The target was a hemerythrin-like domain-containing protein from Leptospira adleri.

Target sequence: MKNSSLNFAASRLRKSPERNVGLDSNISLKQGRNKDLDIGFYKNQHAEILNRLSEIENRLDFEISDNIEILSHELAGLSARLILHINMEENLVFPRVRDLIPSRGLSFHDEYVKKATNLKIAFKEYSSRWSLPSAILEREAEFRKETRWLIVSLRKLVKKEETEIYSVLEKGTKPV

Starting nanobody, numbered sequentially along the chain: EVQLVESGGGLVQAGGSLRLSCVASGIDLEYEWMAWYRQPPGNERDWVATIAGGFIKYADSVKGRFTVSRDNAKNTLYLQMNSLEPEDTATYYCWDDDNKIWGQGTLVTVSS

This is the structural model for those sequences.
Amino acid sequence: MKNSSLNFAASRLRKSPERNVGLDSNISLKQGRNKDLDIGFYKNQHAEILNRLSEIENRLDFEISDNIEILSHELAGLSARLILHINMEENLVFPRVRDLIPSRGLSFHDEYVKKATNLKIAFKEYSSRWSLPSAILEREAEFRKETRWLIVSLRKLVKKEETEIYSVLEKGTKPV
Amino acid sequence: EVQLVESGGGLVQAGGSLRLSCVASGIDLEYEWMAWYRQPPGNERDWVATIAGGFIKYADSVKGRFTVSRDNAKNTLYLQMNSLEPEDTATYYCWDDDNKIWGQGTLVTVSS
Repeated sequence: MKNSSLNFAASRLRKSPERNVGLDSNISLKQGRNKDLDIGFYKNQHAEILNRLSEIENRLDFEISDNIEILSHELAGLSARLILHINMEENLVFPRVRDLIPSRGLSFHDEYVKKATNLKIAFKEYSSRWSLPSAILEREAEFRKETRWLIVSLRKLVKKEETEIYSVLEKGTKPV
Repeated sequence: EVQLVESGGGLVQAGGSLRLSCVASGIDLEYEWMAWYRQPPGNERDWVATIAGGFIKYADSVKGRFTVSRDNAKNTLYLQMNSLEPEDTATYYCWDDDNKIWGQGTLVTVSS
């Protein structure tokens, strides 16, 4: 996907102040890049996100009006964790993986990064659309369909990411 | 087992309109990341639009002229193309990004 969404996401993330630290930062970054990227940490974030998705999915089997306050709280918690997780991947994981793969793999990697960024954007739109309990209650059928789509998409993304992206970092860090 | 079949291509005058269809079988379009691509004669495939859930995105070259939509009951993806220009001439393909499956394509020719 050739689009401006990656440029938009990258531009926003690159405003992090830590990008401007001097030589001591360069030494710290070199020490931390390949050997200190703890894939277990990111997999734990995945597990937490997946658990939250299962909790939300279970709520959809019941009357939404009976659970609206808990559901709204669970959606807000998912939103905070997912956005943080993807932002960390965009700044730390995806660039490191790109550095480690051969040229023939760059197309696949860049397409995956585009999909992850598009999913972040889609999730922000989803969160905005359903931020008010009254919106959910007014359009329950639409909310259920979009939420089930989101859950399916996130589960697919996590599975692909661990098998095809994180595995690169595991191989790249082992021989040291 | 997963199949995507495009239709609706043909010859149309510049400024005209055309609607393409992509009928899916073996998947439920409602839950897929779907896209339209096009391949101009002698060139590589270019991305046109993506639709997934409530998320829709267009290439800059077609924004405001093309509209992607979905009919879940018919398991069919649509591309409405308005204000067609000769540079829109291409074979148009439906793409299922989750399964990495292409349709066979449908040819659109825009005459000046």

All structures here were generated by a model, and the binding effects were predicted from them rather than measured.

The first variant carried T50S in the binder's CDR2, where the threonine had no consistent contact with the target. The prediction marked T50S as probably a far worse binder than the starting design, which remained the incumbent. No reliable pose emerged, and the contacts do not explain why losing a methyl group mattered so much.

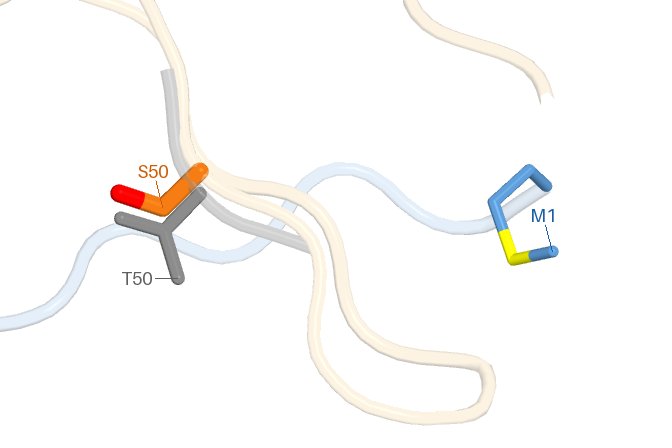
T50S near target M1, with the old side chain gray, the new one orange and target residues blue. Here and below, any dashes link polar atoms that lie close in one sampled model; a bond that most other predictions lack is treated as absent in the text.

Next came E32D in CDR1 with G53L and K57Y in CDR2. Binder E32 had a salt bridge to target K156, while G53 and K57 only grazed target W149 and N118, respectively. This variant was predicted to engage the target far less strongly than the incumbent. Its placement was uncertain; the shorter acid may have missed K156, or the bulkier CDR2 may not have fitted.

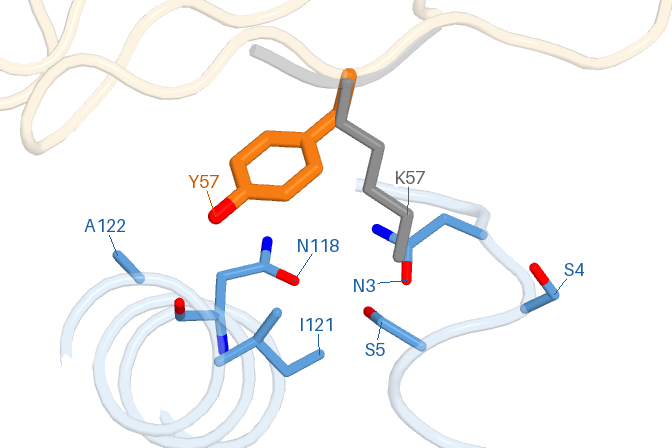
K57Y near target N118, I121 and A122, overlaid on the incumbent's pose.

K100S replaced a CDR3 lysine that had no regular partner on the target. Predicted binding held about steady, so the incumbent stayed. The serine hydrogen-bonded to target K160, while binder Y31 lost its packing against target R148, and the two changes may have offset each other.

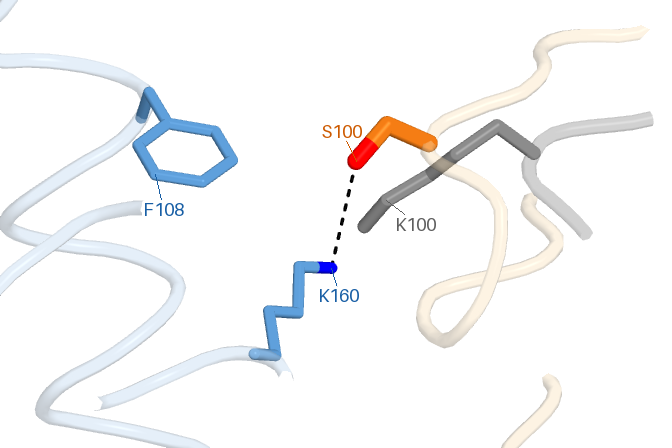
K100S with target F108 and K160.

G54D in CDR2 was combined with D98E and K100D in CDR3. Binder G54 brushed target R129, D98 formed salt bridges with target K115 and K156, and K100 had no lasting contact. The predicted effect on binding was strongly negative. With no dependable pose, the loss could not be assigned to any one acid.

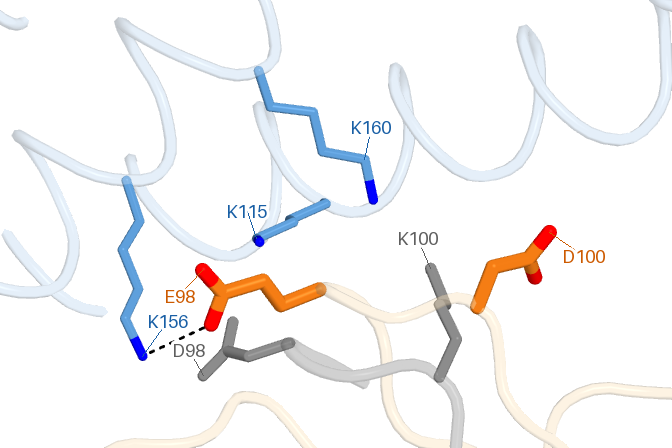
D98E and K100D with target K115, K156 and K160.

Y31P, F55V and K57P followed. In CDR1, binder Y31 lay against target R148, W149 and V152; in CDR2, F55 rested on target N118, I121 and A122, and K57 skimmed N118. Predicted affinity declined sharply. The model found no convincing pose, perhaps because aromatic packing was removed and the prolines constrained the backbone.

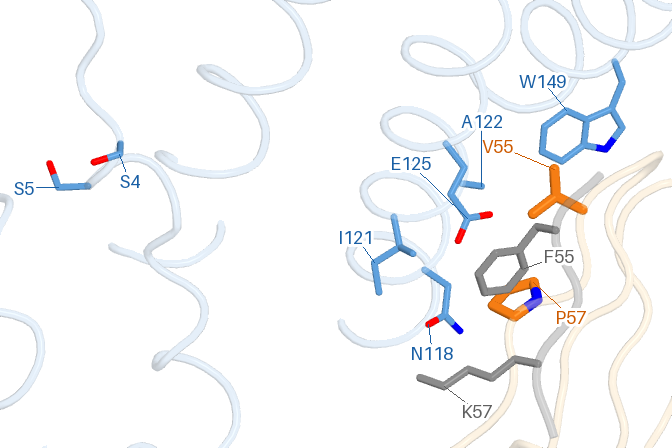
F55V and K57P with target N118, I121, A122 and W149.

D98S changed only the binder aspartate that paired with target K115 and K156. It came out as probably a much worse binder, with no trustworthy pose. Serine can hydrogen-bond but has no charge, which suggested that these lysines needed a carboxylate partner.

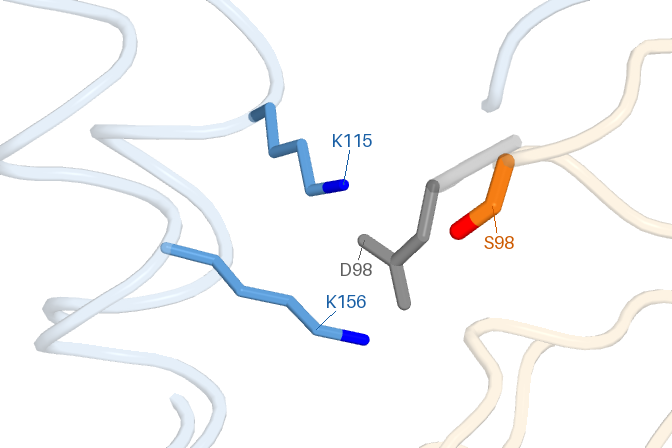
D98S with target K115 and K156.

Another variant combined Y31E, G54D and K57F. Binder Y31 packed against target R148, W149 and V152, whereas G54 and K57 lay at the fringe, by target R129 and N118. Modelled engagement was much weaker than the incumbent's. No pose was well defined. Glutamate would be a poor partner for tryptophan and valine, though the other mutations could also have been responsible.

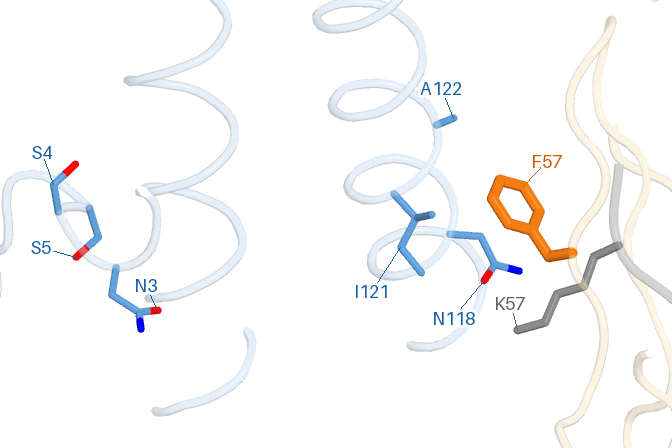
K57F with target N118, I121 and A122.

E30R in CDR1 and A52S in CDR2 were then tried with K100S. Binder E30 lightly touched target K145 and W149, A52 packed against W149, and K100 had no stable partner. Predicted binding improved, and this variant became the incumbent, carrying all three mutations forward.

S52 kept the packing on target W149 and added a hydrogen bond to it, S100 hydrogen-bonded to target K160, and R30 only grazed W149. The pose shifted, so that binder framework residue Y37 packed against and hydrogen-bonded to target E111, and binder W33 packed against target S153. Binder Y31 lost its packing on R148, and binder D97 its salt bridge to K115. K100S had been neutral alone, so the gain probably needed at least one of the other mutations.

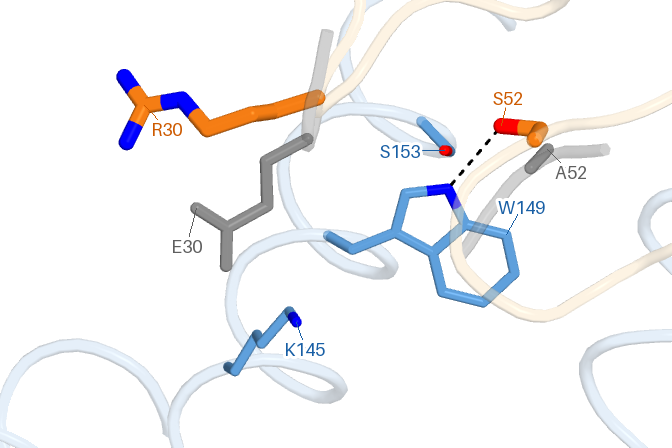
A52S and E30R with target K145, W149 and S153.

S52G removed the binder side chain that packed against and hydrogen-bonded to target W149. The computed effect on binding was negative, and serine stayed. Glycine scarcely reached W149, and packing was also lost between binder W33 and target S153, Y37 and E111, and F55 and W149. The serine therefore seemed to help seat its neighbors too.

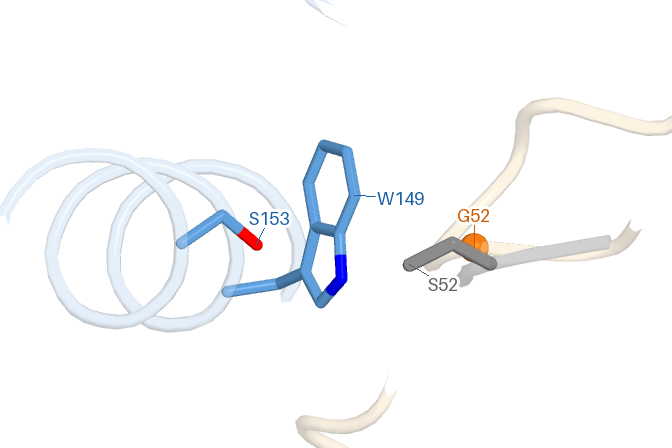
S52G with target W149 and S153.

R30L, S52T and D97T came next. Binder R30 brushed target W149, S52 packed against and hydrogen-bonded to it, and D97 in CDR3 lay against target K115 with a backbone hydrogen bond to K160. Expected affinity fell steeply, and the pose was unresolved. Threonine's extra methyl may have crowded W149, but losing the acid beside K115 was also a plausible cause.

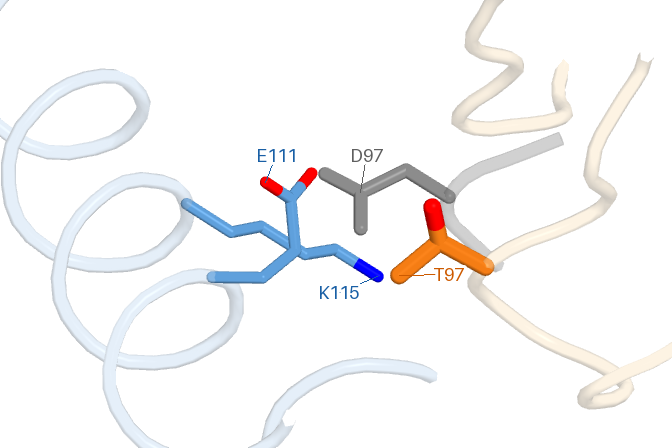
D97T with target E111 and K115.

E32Y, W33F and S100W put new aromatics into CDR1 and CDR3. Binder E32 paired with target K156, and S100 hydrogen-bonded to target K160. Binder W33 packed against target K115, N118, L119, W149 and S153, also hydrogen-bonding to S153. The variant was rated as probably a far worse binder and had no credible pose. Each mutation removed a group that made a polar contact, so any could have contributed.

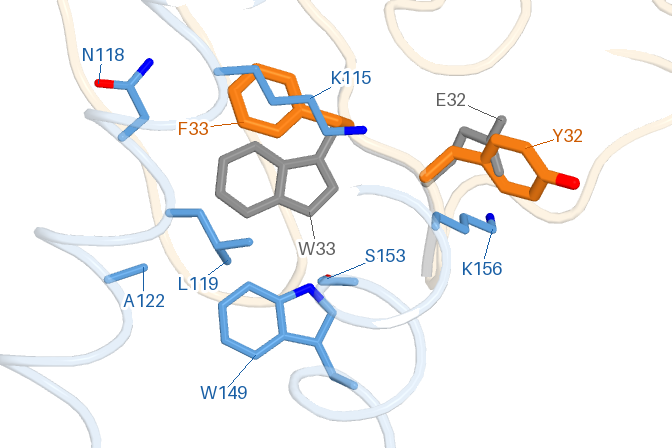
W33F and E32Y with target K115, W149, S153 and K156, overlaid on the incumbent's pose.

D98E was then tested alone, lengthening the binder acid that bridged target K115 and K156 and packed against the latter. It was predicted to engage the target far less strongly than the incumbent. Glutamate kept K156 but lost K115. Binder D97 picked up a salt bridge to K115, while binder Y37 lost its packing on target E111. Together with D98S, this suggested that the site needed aspartate's length as well as its charge.

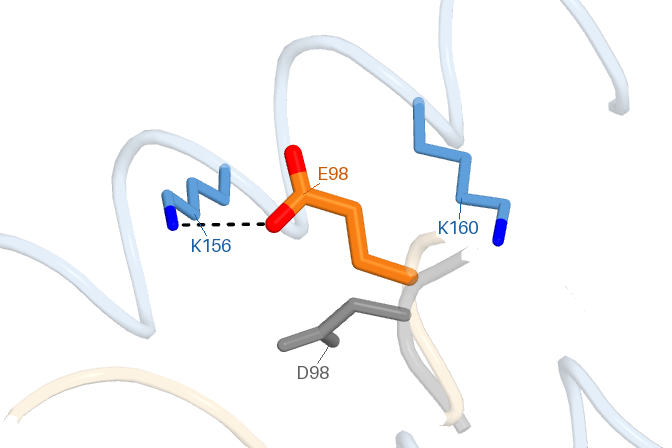
D98E with target K156 and K160, the incumbent overlaid on the variant's pose.

T50W and G53I enlarged CDR2, alongside S100D in CDR3. Binder T50 and G53 only skimmed target N118 and W149, respectively, and S100 hydrogen-bonded to target K160. Computed binding worsened greatly, with no clear pose. An acid near K160 looked reasonable chemically, but any benefit may have been hidden by crowding in CDR2.

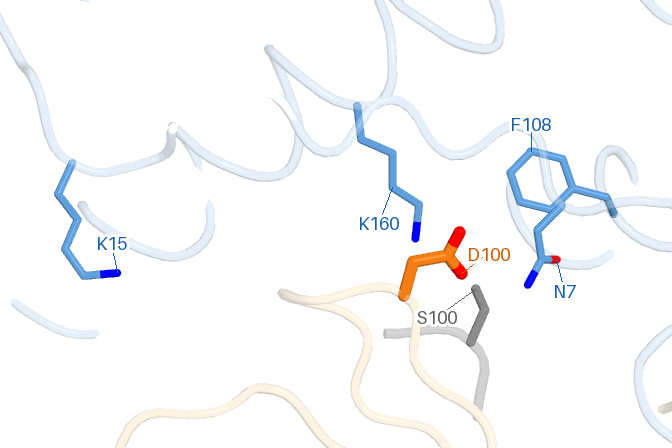
S100D with target F108 and K160.

G53M was combined with D97E and D98T. Binder G53 grazed target W149, D97 rested on target K115, and D98 paired with K115 and K156; D97 also had its backbone hydrogen bond to target K160. The predicted effect was heavily negative, and the binder could not be placed reliably. Losing the charge at 98 could have been enough, judging by D98S.

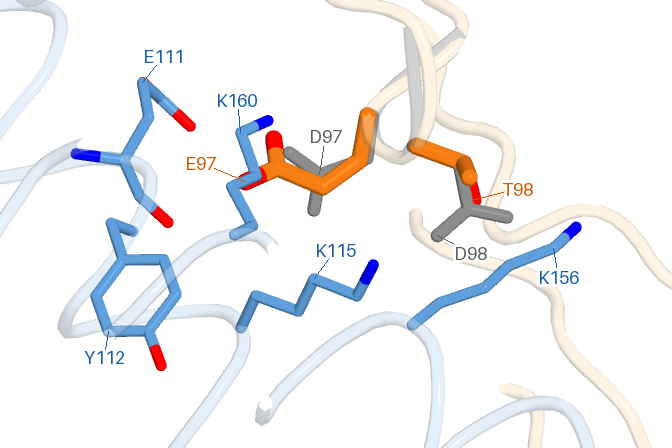
D97E and D98T with target K115, K156 and K160, overlaid on the incumbent's pose.

W33H changed only the CDR1 tryptophan that spanned target K115, N118, L119 and W149 and hydrogen-bonded to S153. Modelled affinity dropped sharply, and no firm pose was found. Histidine also has a ring NH, but it is smaller and more polar, so it probably could neither fill this patch nor place its donor as tryptophan did.

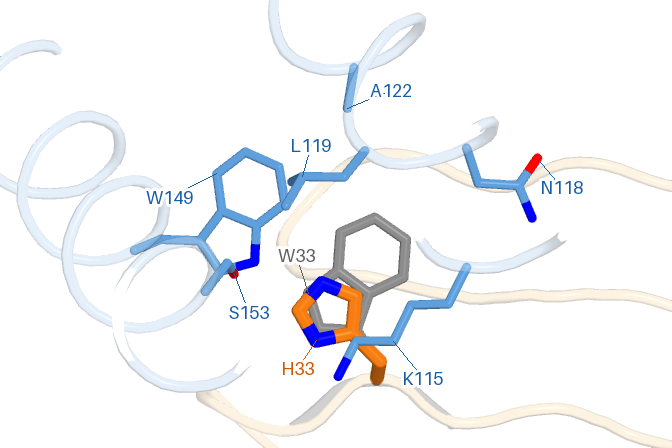
W33H with target K115, L119, W149 and S153, overlaid on the incumbent's pose.

G54R added a long, basic side chain at a CDR2 position that had no consistent target contact in the incumbent. It was judged probably a better binder and became the new incumbent. The arginine formed salt bridges with target E142 and E146 and packed against target R129. These gains apparently outweighed the nearby positive charges of target R129 and R139 and the loss of binder F55's packing on W149. The same acids may have disfavored the earlier G54D, although it was never tested alone.

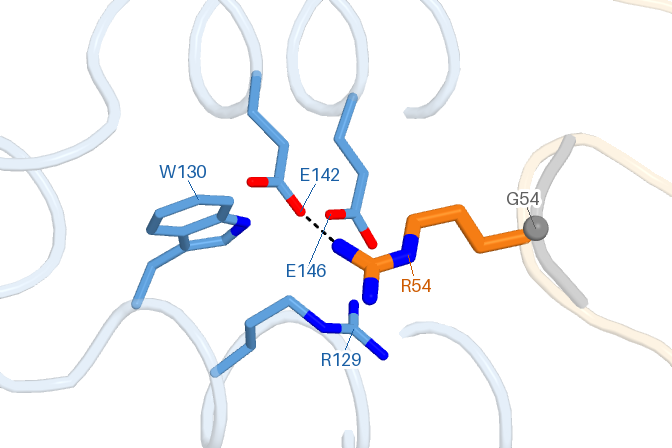
G54R with target R129, E142 and E146.

W33Y, S52I and G53F were tried together. Binder W33 covered target K115, N118, L119, A122 and W149 and hydrogen-bonded to S153, S52 packed against and hydrogen-bonded to W149, and G53 brushed it. Predicted engagement was far weaker than the incumbent's.

Y33 lost target A122 and W149, and its hydrogen bond went to N118 instead of S153. I52 packed against N118, L119 and W149 without a hydrogen bond, and F53 lay against E146 and W149. Binder D97 gained a salt bridge to K115, but binder S100 lost target F108 and K160. The extra packing apparently could not replace the lost contacts.

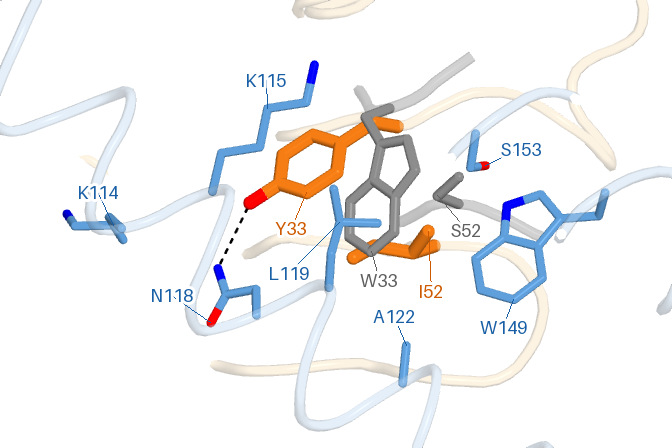
W33Y and S52I with target N118, L119, W149 and S153.

The best design overall carried E30R, A52S, G54R and K100S. It had a confidently modelled interface and was predicted to bind far better than the starting nanobody.

Final sequence: EVQLVESGGGLVQAGGSLRLSCVASGIDLRYEWMAWYRQPPGNERDWVATISGRFIKYADSVKGRFTVSRDNAKNTLYLQMNSLEPEDTATYYCWDDDNSIWGQGTLVTVSS

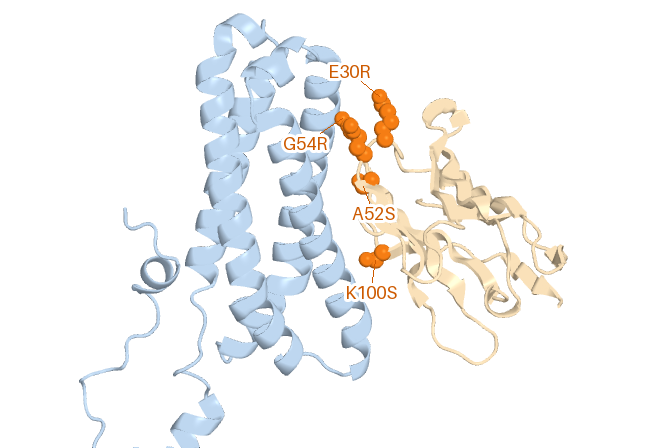
The final complex, with the target pale blue, the binder pale orange and side chains that differ from the start as orange spheres.

For this mostly helical site, the predictions favored a large aromatic with a hydrogen-bond donor, binder W33, between target K115, L119, W149 and S153. Beside it they favored a small hydroxyl, S52, against target W149. The flanking binder aromatics stayed in place: Y31 on target W149 and V152, F55 on N118, I121 and A122, and Y37 on E111.

Among charged residues, the predictions favored aspartate at binder 98 between target K115 and K156, and arginine at 54 reaching target E142 and E146. Binder E32 also paired with K156, while D97 and S100 met K160, though serine at 100 brought no gain alone.

The clearest things to avoid were serine or glutamate at 98, histidine at 33, glycine at 52 and, for unexplained reasons, serine at 50. Bulky residues at 53 and replacements of K57 also accompanied large predicted losses, but only in combinations, so the case against them was weaker.